Editing a minibinder against a STAS/SEC14 domain protein

We start with a 65-residue minibinder that lays its second helix against a STAS/SEC14 domain-containing protein from Alcaligenaceae. The structures and binding effects here are all computed, and experiments would be needed to confirm them.

The target sequence: MLGSATNQTYREEPTVTENPFGDTSPRAGKRGYLLLMSAGKDNAKLTQTVLKNVQSAVDENASVLWIDSKGIGIFVSTELVAAEIWTEAMKSQIRTDFQDFRDMLIVEIGADWMARKDARTEHWLTTHVGKPREIPYERRRRPQY

The starting binder: GLADLFEMAKEAEGEDKSATLWFKMVVLKQMINDPMYKADPKKRQELIDMYAKVKKMYDEQEAKQ

Folding the sequences together gives this model.
Amino acid sequence: MLGSATNQTYREEPTVTENPFGDTSPRAGKRGYLLLMSAGKDNAKLTQTVLKNVQSAVDENASVLWIDSKGIGIFVSTELVAAEIWTEAMKSQIRTDFQDFRDMLIVEIGADWMARKDARTEHWLTTHVGKPREIPYERRRRPQY
Amino acid sequence: GLADLFEMAKEAEGEDKSATLWFKMVVLKQMINDPMYKADPKKRQELIDMYAKVKKMYDEQEAKQ
Repeated sequence: MLGSATNQTYREEPTVTENPFGDTSPRAGKRGYLLLMSAGKDNAKLTQTVLKNVQSAVDENASVLWIDSKGIGIFVSTELVAAEIWTEAMKSQIRTDFQDFRDMLIVEIGADWMARKDARTEHWLTTHVGKPREIPYERRRRPQY
Repeated sequence: GLADLFEMAKEAEGEDKSATLWFKMVVLKQMINDPMYKADPKKRQELIDMYAKVKKMYDEQEAKQ
């Protein structure tokens, strides 16, 4: 058996779709998620571990909203679904890393978001989620003349 | 501004100081890599210098433990 040149091409067909009969489903693109995690007691190792896990397995460019010994808020952009994000964030090399865990919430960010103009959060949401939903025309404040 | 992040790190104490410094390094690293600051090389260099100072304080604090 000489070299493996043949194996790079025996799989000459492209990415396999999950739908054998319909149009190709849109490839799973990245979705934006908000992850919130809180500790029952101050535990900096807990919040540090969650951030490190997220950076290593979910989104190396995760955007930290806040982090301290009581918790972390973080935006992630990833192809993973929320249950997978949970699993990776809570992976532990040392059982005591998570002893003061209280709660975690992971939600996908939809188009109906609002952030302070020109903030880092607005920039992130625009980039990774998209333009925010607008106020319906019938409810917009009319110009005053 | 940048000096405020450095001053806040200097106010921490003990194990809380190590964690506070670490959290400040996270924020600084994020700012250094922010596209908003990439267009301003002087400001970006100030962030890099601040990060180095905070990291040195962190390393020194960790060595005490």

Along that helix, Trp22 rests against the target's Gln48, Leu51 and Lys52, while Phe23 lies among target Ala44, Gln48, Ile67 and Asp68. Val26 meets target Leu51 and Val64. Gln30 touches target Ser63, Val64 and Arg120 and hydrogen-bonds to the Val64 backbone. In the following loop, Asp34 forms a salt bridge with target Arg120.

Every edit is made to the binder. We call the best design so far the template, beginning with this one.

1. We put histidine in place of Ala19, glutamate in place of Gln30 and histidine in place of Met36, and predicted affinity decreases. In the template, Ala19 on the second helix grazes target Ala44 and Gln48, and Met36 in the loop grazes target Asp118. The new design has no reliable pose, so its contacts are unknown. Glutamate lacks glutamine's hydrogen-bond donor, which may matter at the target's Val64 backbone, but any of these edits could be responsible.

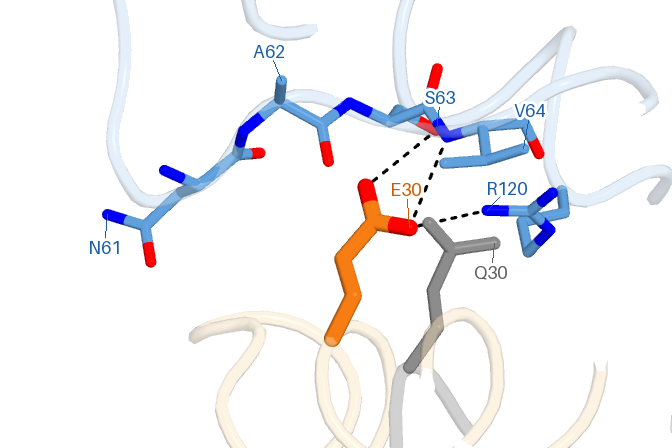
Glutamate in place of Gln30 near target Ser63, Val64 and Arg120, with the old side chain gray, the new one orange and the target's residues blue. Dashes in these pictures mark polar contacts in a single prediction; the description keeps to bonds found in a majority of the models.

2. Asparagine in place of Phe23, glutamine in place of Val26 and glutamate in place of Asp34 are together expected to hurt. The binder's placement becomes uncertain. Polar amides may be poor partners for target Leu51, Val64 and Ile67, which the hydrophobic Phe23 and Val26 cover in the template.

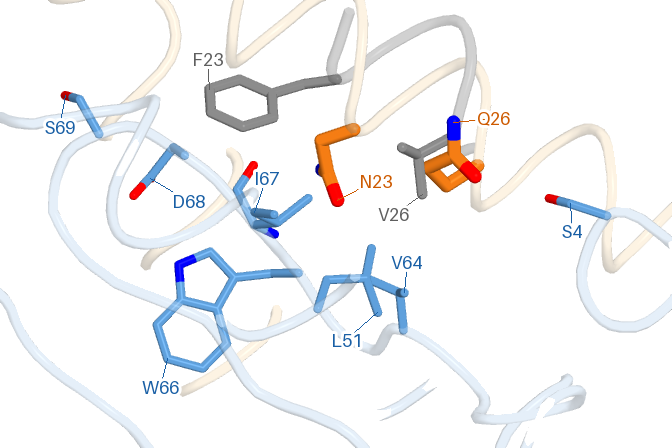
Asparagine in place of Phe23 and glutamine in place of Val26, with target Leu51, Val64 and Ile67.

3. Tryptophan in place of Phe23 is computed to be unfavorable. The larger ring may not fit between the target helix bearing Ala44 and the strand bearing Ile67, though we have no dependable pose to check.

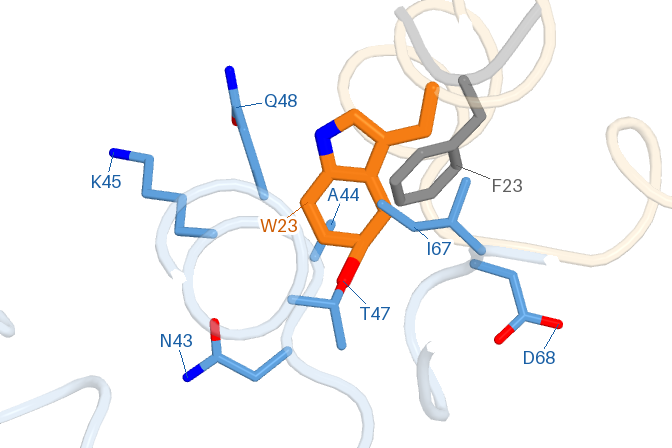
Tryptophan in place of Phe23, with target Ala44, Gln48, Ile67 and Asp68.

4. Valine in place of Phe23 gives a predicted loss. No clear binding arrangement emerges. Valine is hydrophobic but much shorter than phenylalanine, and perhaps cannot span the same gap.

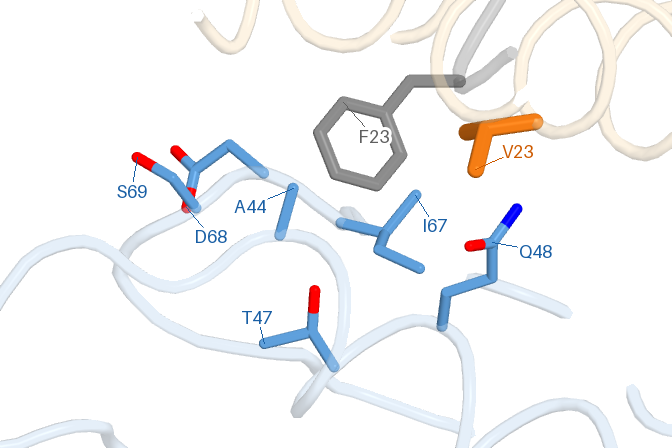
Valine in place of Phe23, with target Ala44, Ile67 and Asp68.

5. Valine in place of Gln30 is expected to reduce affinity. Its side chain cannot hydrogen-bond to the target's Val64 backbone, and losing that anchor could explain why the binder has no settled position.

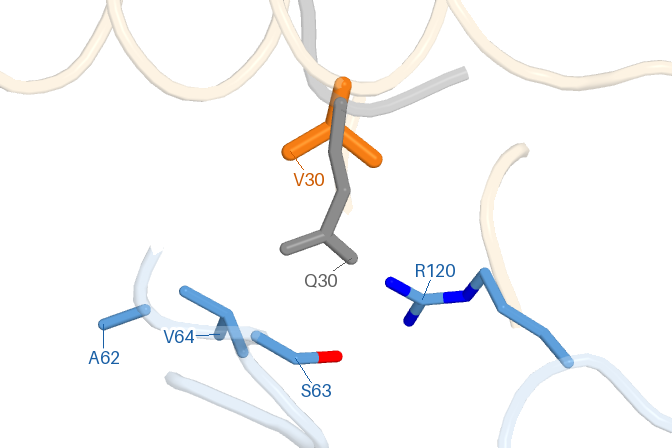
Valine in place of Gln30, beside target Ser63, Val64 and Arg120.

6. With alanine in place of Asp34, predicted affinity decreases. The edit removes the negative charge that pairs with target Arg120, and the pose becomes doubtful. This suggests that the salt bridge helps hold the loop end of the interface.

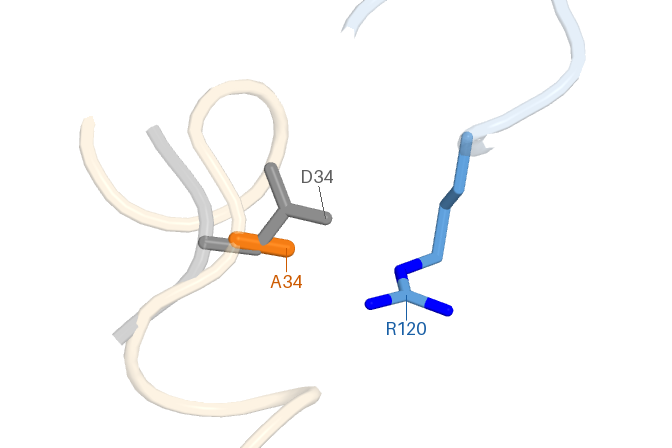
Alanine in place of Asp34, laid onto the template's pose beside target Arg120.

7. Alanine in place of Val26 and proline in place of Asp34 bring a predicted loss. We cannot place this design with confidence. Alanine offers less surface to target Leu51 and Val64, while proline gives up the salt bridge and constrains the loop. Either could contribute.

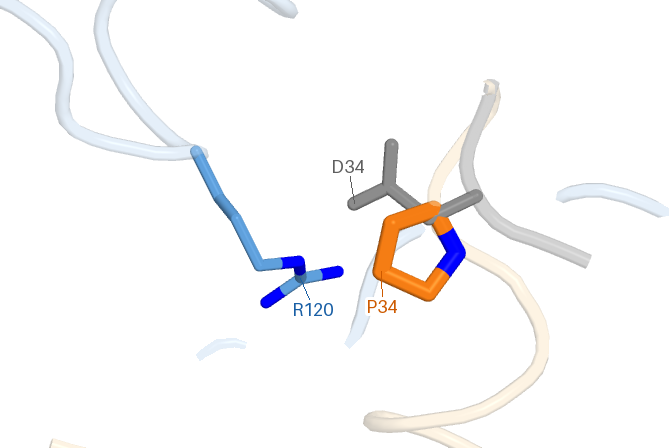
Proline in place of Asp34, laid onto the template's pose beside target Arg120.

8. Next come tyrosine in place of Phe23, tyrosine in place of Val26 and glutamate in place of Met36, a set expected to hurt. Bulky rings on neighboring helical turns may crowd the interface, and glutamate could be repelled by target Asp118. Without a trustworthy pose, both ideas remain guesses.

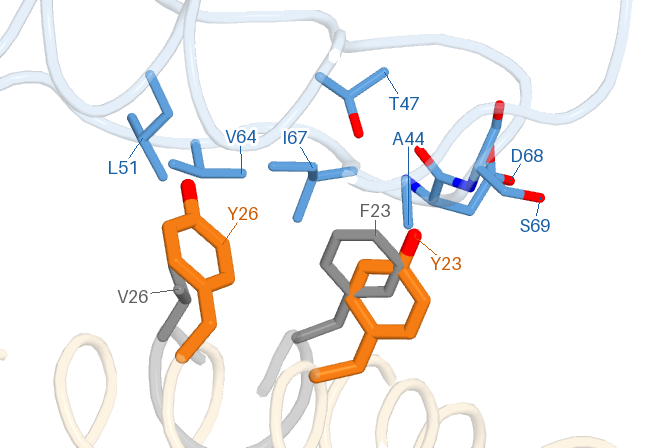
Tyrosines in place of Phe23 and Val26, laid onto the template's pose with target Ala44, Leu51, Val64 and Ile67.

9. Threonine in place of Ala19, arginine in place of Phe23 and leucine in place of Val26 are computed to be unfavorable. The new contacts are unresolved. Although target Asp68 is close, arginine's charge may sit badly beside target Ala44 and Ile67, and the other edits both add bulk to the binding face.

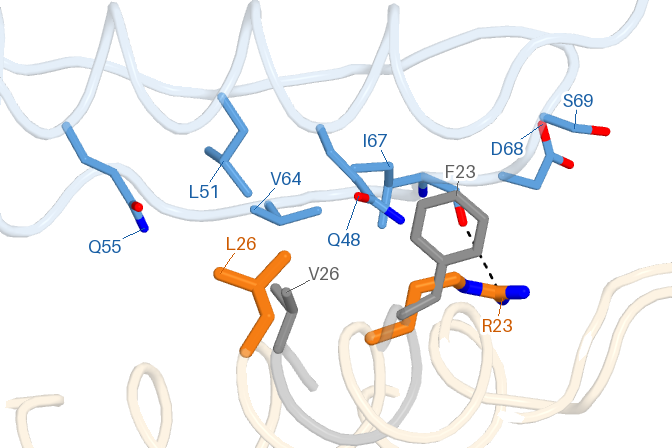
Arginine in place of Phe23 and leucine in place of Val26, with target Leu51, Val64, Ile67 and Asp68.

10. Tyrosine in place of Gln30 is expected to reduce affinity. The binder again lacks a convincing pose. Tyrosine can form hydrogen bonds, but its rigid ring probably cannot present a donor to the target's Val64 backbone as glutamine does.

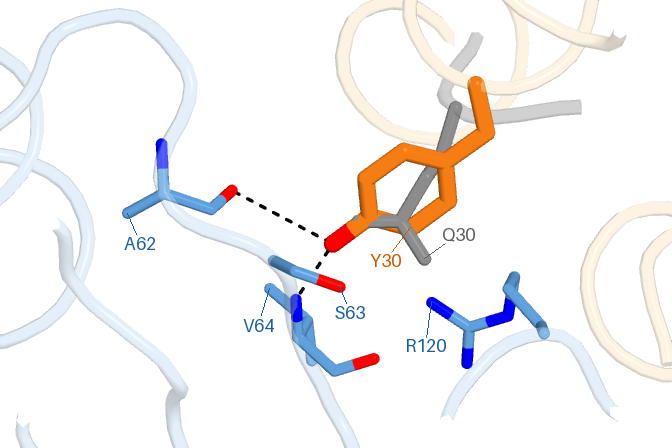
Tyrosine in place of Gln30, beside target Ser63, Val64 and Arg120.

11. With alanine in place of Phe23, we get a predicted loss. A methyl group would leave much of the space between target Ala44 and Ile67 empty, which may be why no reliable complex emerges. The starting design is still the template.

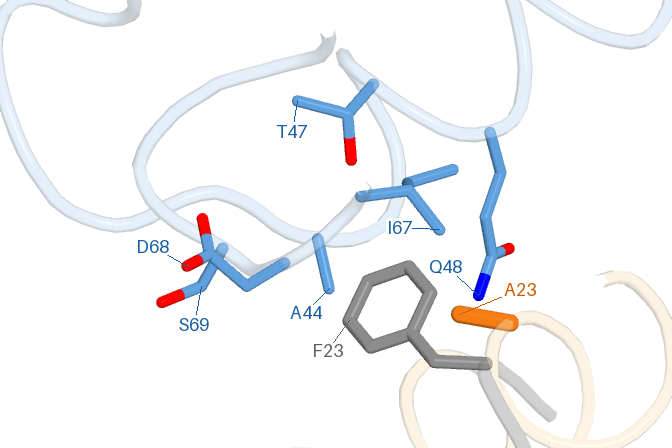
Alanine in place of Phe23, with target Ala44, Gln48 and Ile67.

12. Isoleucine in place of Phe23 is expected to enhance affinity. It keeps the contacts with target Ala44, Ile67 and Asp68 and lets go of Gln48. The binder shifts, so that Asp16 hydrogen-bonds to the target's Ala44 backbone, Ala19 settles against target Ala44 and Lys45, and Gln30 leaves target Ser63. Isoleucine may be compact enough to let the helix reseat while keeping a reach that valine and alanine lack. This design becomes the template.

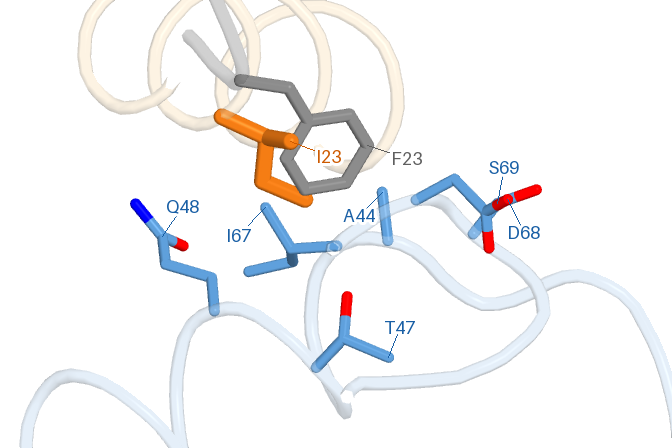
Isoleucine in place of Phe23, with target Ala44, Ile67 and Asp68.

13. We put leucine in place of Thr20 and asparagine in place of Gln65, and predicted affinity increases. On the second helix, threonine only brushes target Ala44, whereas leucine rests against it, a natural match for that methyl group. Position 65, at the binder's tail, makes no lasting contact in either form. Elsewhere, Leu5 meets target Asp68, Val26 gains contact with target Val64 and Glu15 forms a salt bridge with target Lys45, although Asp16 loses its hydrogen bond. Leucine seems the likelier contributor, but the edits are not tested apart. Both carry forward.

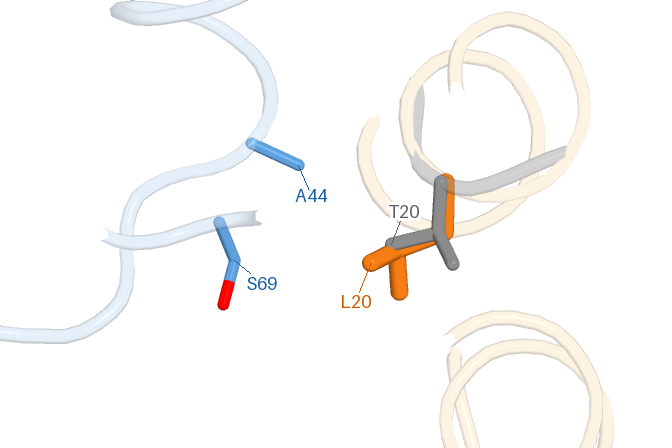
Leucine in place of Thr20, with target Ala44 and Ser69.

14. Asparagine in place of Asp16, alanine in place of Lys24 and glutamate in place of Asp59 give a large predicted gain. Early in the second helix, Asp16 only skims target Lys45. Asn16 nestles against target Lys41, Asp42 and Ala44 and hydrogen-bonds to the backbone of Asp42, Ala44 and Lys45. A neutral amide can both donate and accept hydrogen bonds, which plausibly suits this spot, where a target loop carrying an acidic residue turns into a helix. Position 24 on the second helix and position 59 on the third have no stable target contact before or after, though we cannot exclude their influence. The pose shifts too. Gly1 makes a backbone-to-backbone hydrogen bond with target Ile67, Asp4 meets target Asp68, and Leu5 moves from target Asp68 to Ile67, while Ile23 leaves target Ala44 and Ile67. All three edits enter the template.

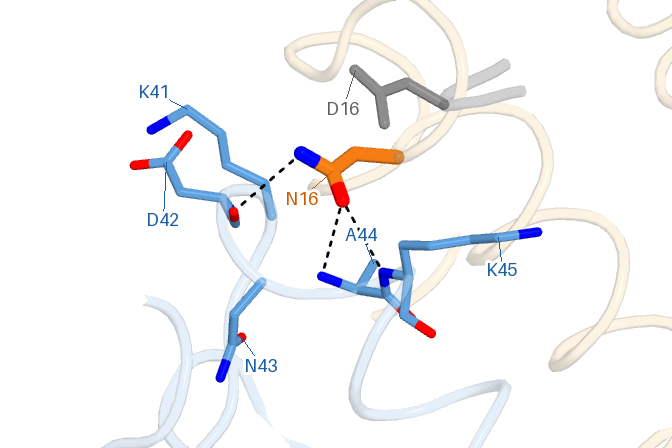
Asparagine in place of Asp16, with target Lys41, Asp42, Ala44 and Lys45.

15. Arginine in place of Glu11 and glycine in place of Ala12 are expected to hurt. Glu11 on the first helix lies against target Lys41, and Ala12 in the adjoining loop touches it lightly, but neither replacement holds a contact. Arginine may be repelled by the lysine, and glycine may loosen the loop. Met8 loses target Gly40, while Asn16 no longer leans on target Lys41 and trades its hydrogen bond to the Asp42 backbone for one to the Lys41 backbone. Ile23 and Val26 regain target Ile67 and Leu51 respectively, apparently without compensating. We keep the template.

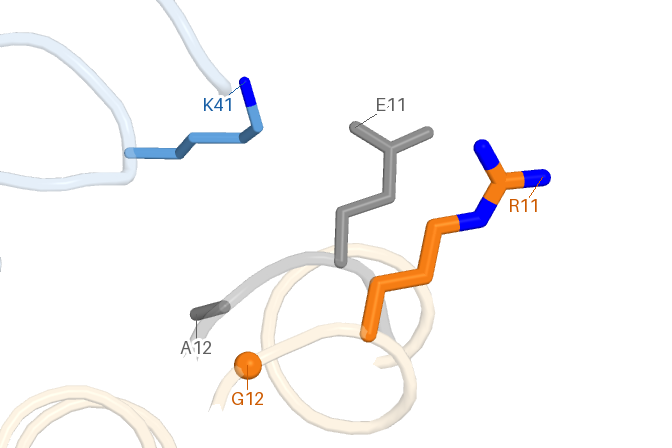
Arginine in place of Glu11 and glycine in place of Ala12, near target Lys41.

16. Tyrosine in place of Leu21 and glutamate in place of Asp34 leave predicted affinity about the same. Position 21 on the second helix does not engage the target either way. Glutamate preserves the salt bridge with target Arg120, suggesting that charge matters more here than length. Val26 picks up target Leu51, while Ile23 loses target Gln48 and Met36 loses target Ala119. Neither edit is kept.

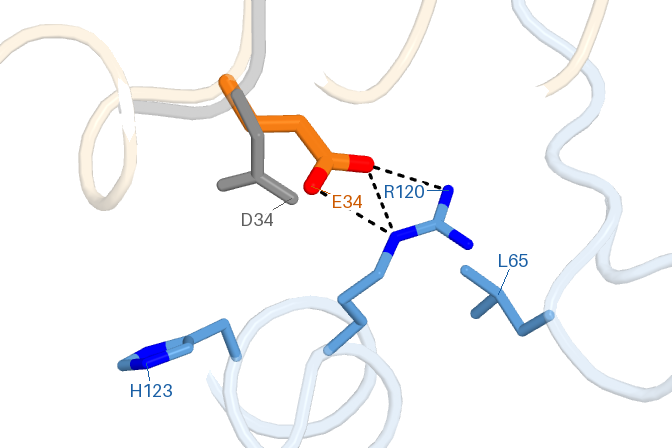
Glutamate in place of Asp34, with target Leu65, Arg120 and His123.

17. Tryptophan in place of Glu11 is computed to be roughly neutral. Like glutamate, it lies against target Lys41, perhaps because an aromatic ring suits both lysine's carbon chain and its charge. Asp34 also sits more snugly against target Arg120. A negative charge therefore seems optional at position 11, and the template stays.

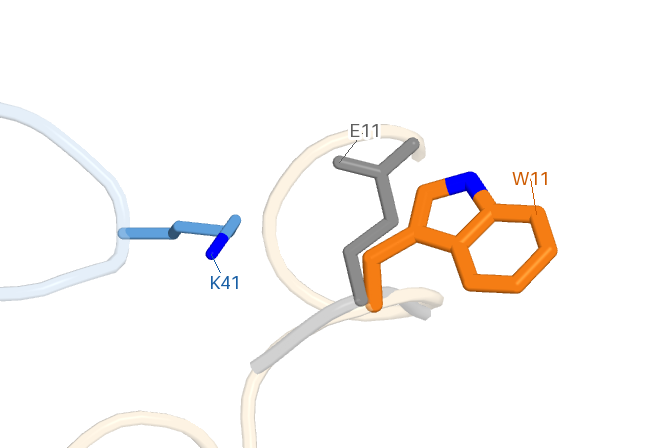
Tryptophan in place of Glu11 beside target Lys41, with the old binder laid onto the new pose.

The best overall is design 14, with a confidently modelled interface and a large predicted gain over the start. It carries asparagine in place of Asp16, leucine in place of Thr20, isoleucine in place of Phe23, alanine in place of Lys24, glutamate in place of Asp59 and asparagine in place of Gln65.

Its sequence: GLADLFEMAKEAEGENKSALLWIAMVVLKQMINDPMYKADPKKRQELIDMYAKVKKMYEEQEAKN

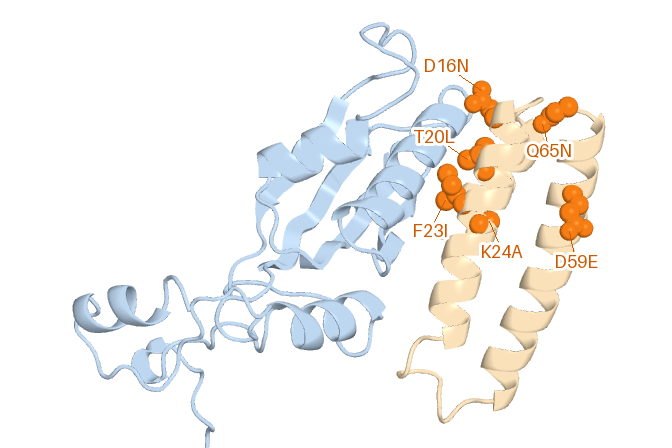
The whole final complex, with the target pale blue, the binder pale orange and the side chains that differ from the start as orange spheres.

So what does this target want? The predictions favor a hydrophobic center on the binder's second helix, with Ala19 and Leu20 against target Ala44, Trp22 across target Gln48, Leu51 and Lys52, Ile23 against target Thr47 and Gln48, and Val27 on target Val64. Isoleucine at 23 is the only edit shown to help the prediction on its own, and the case for Trp22 and Val27 rests on contacts alone.

Around that center, they favor amides that reach the target's backbone: Asn16 at target Asp42, Ala44 and Lys45, and Gln30 at target Ala62 and Val64. An acidic side chain at 34 pairs with target Arg120, flanked by the binder's Met31 and Met36. The binder's first residues extend the interface to target Ile67 and Asp68, Glu15 pairs with target Lys45, and either glutamate or tryptophan at 11 can meet target Lys41.

The predictions argue against alanine, valine or tryptophan at 23, valine or tyrosine at 30, and removing the charge at 34. Polar residues at 23, replacements for Val26, and arginine at 11 with glycine at 12 also look unfavorable, though we see those only in combination.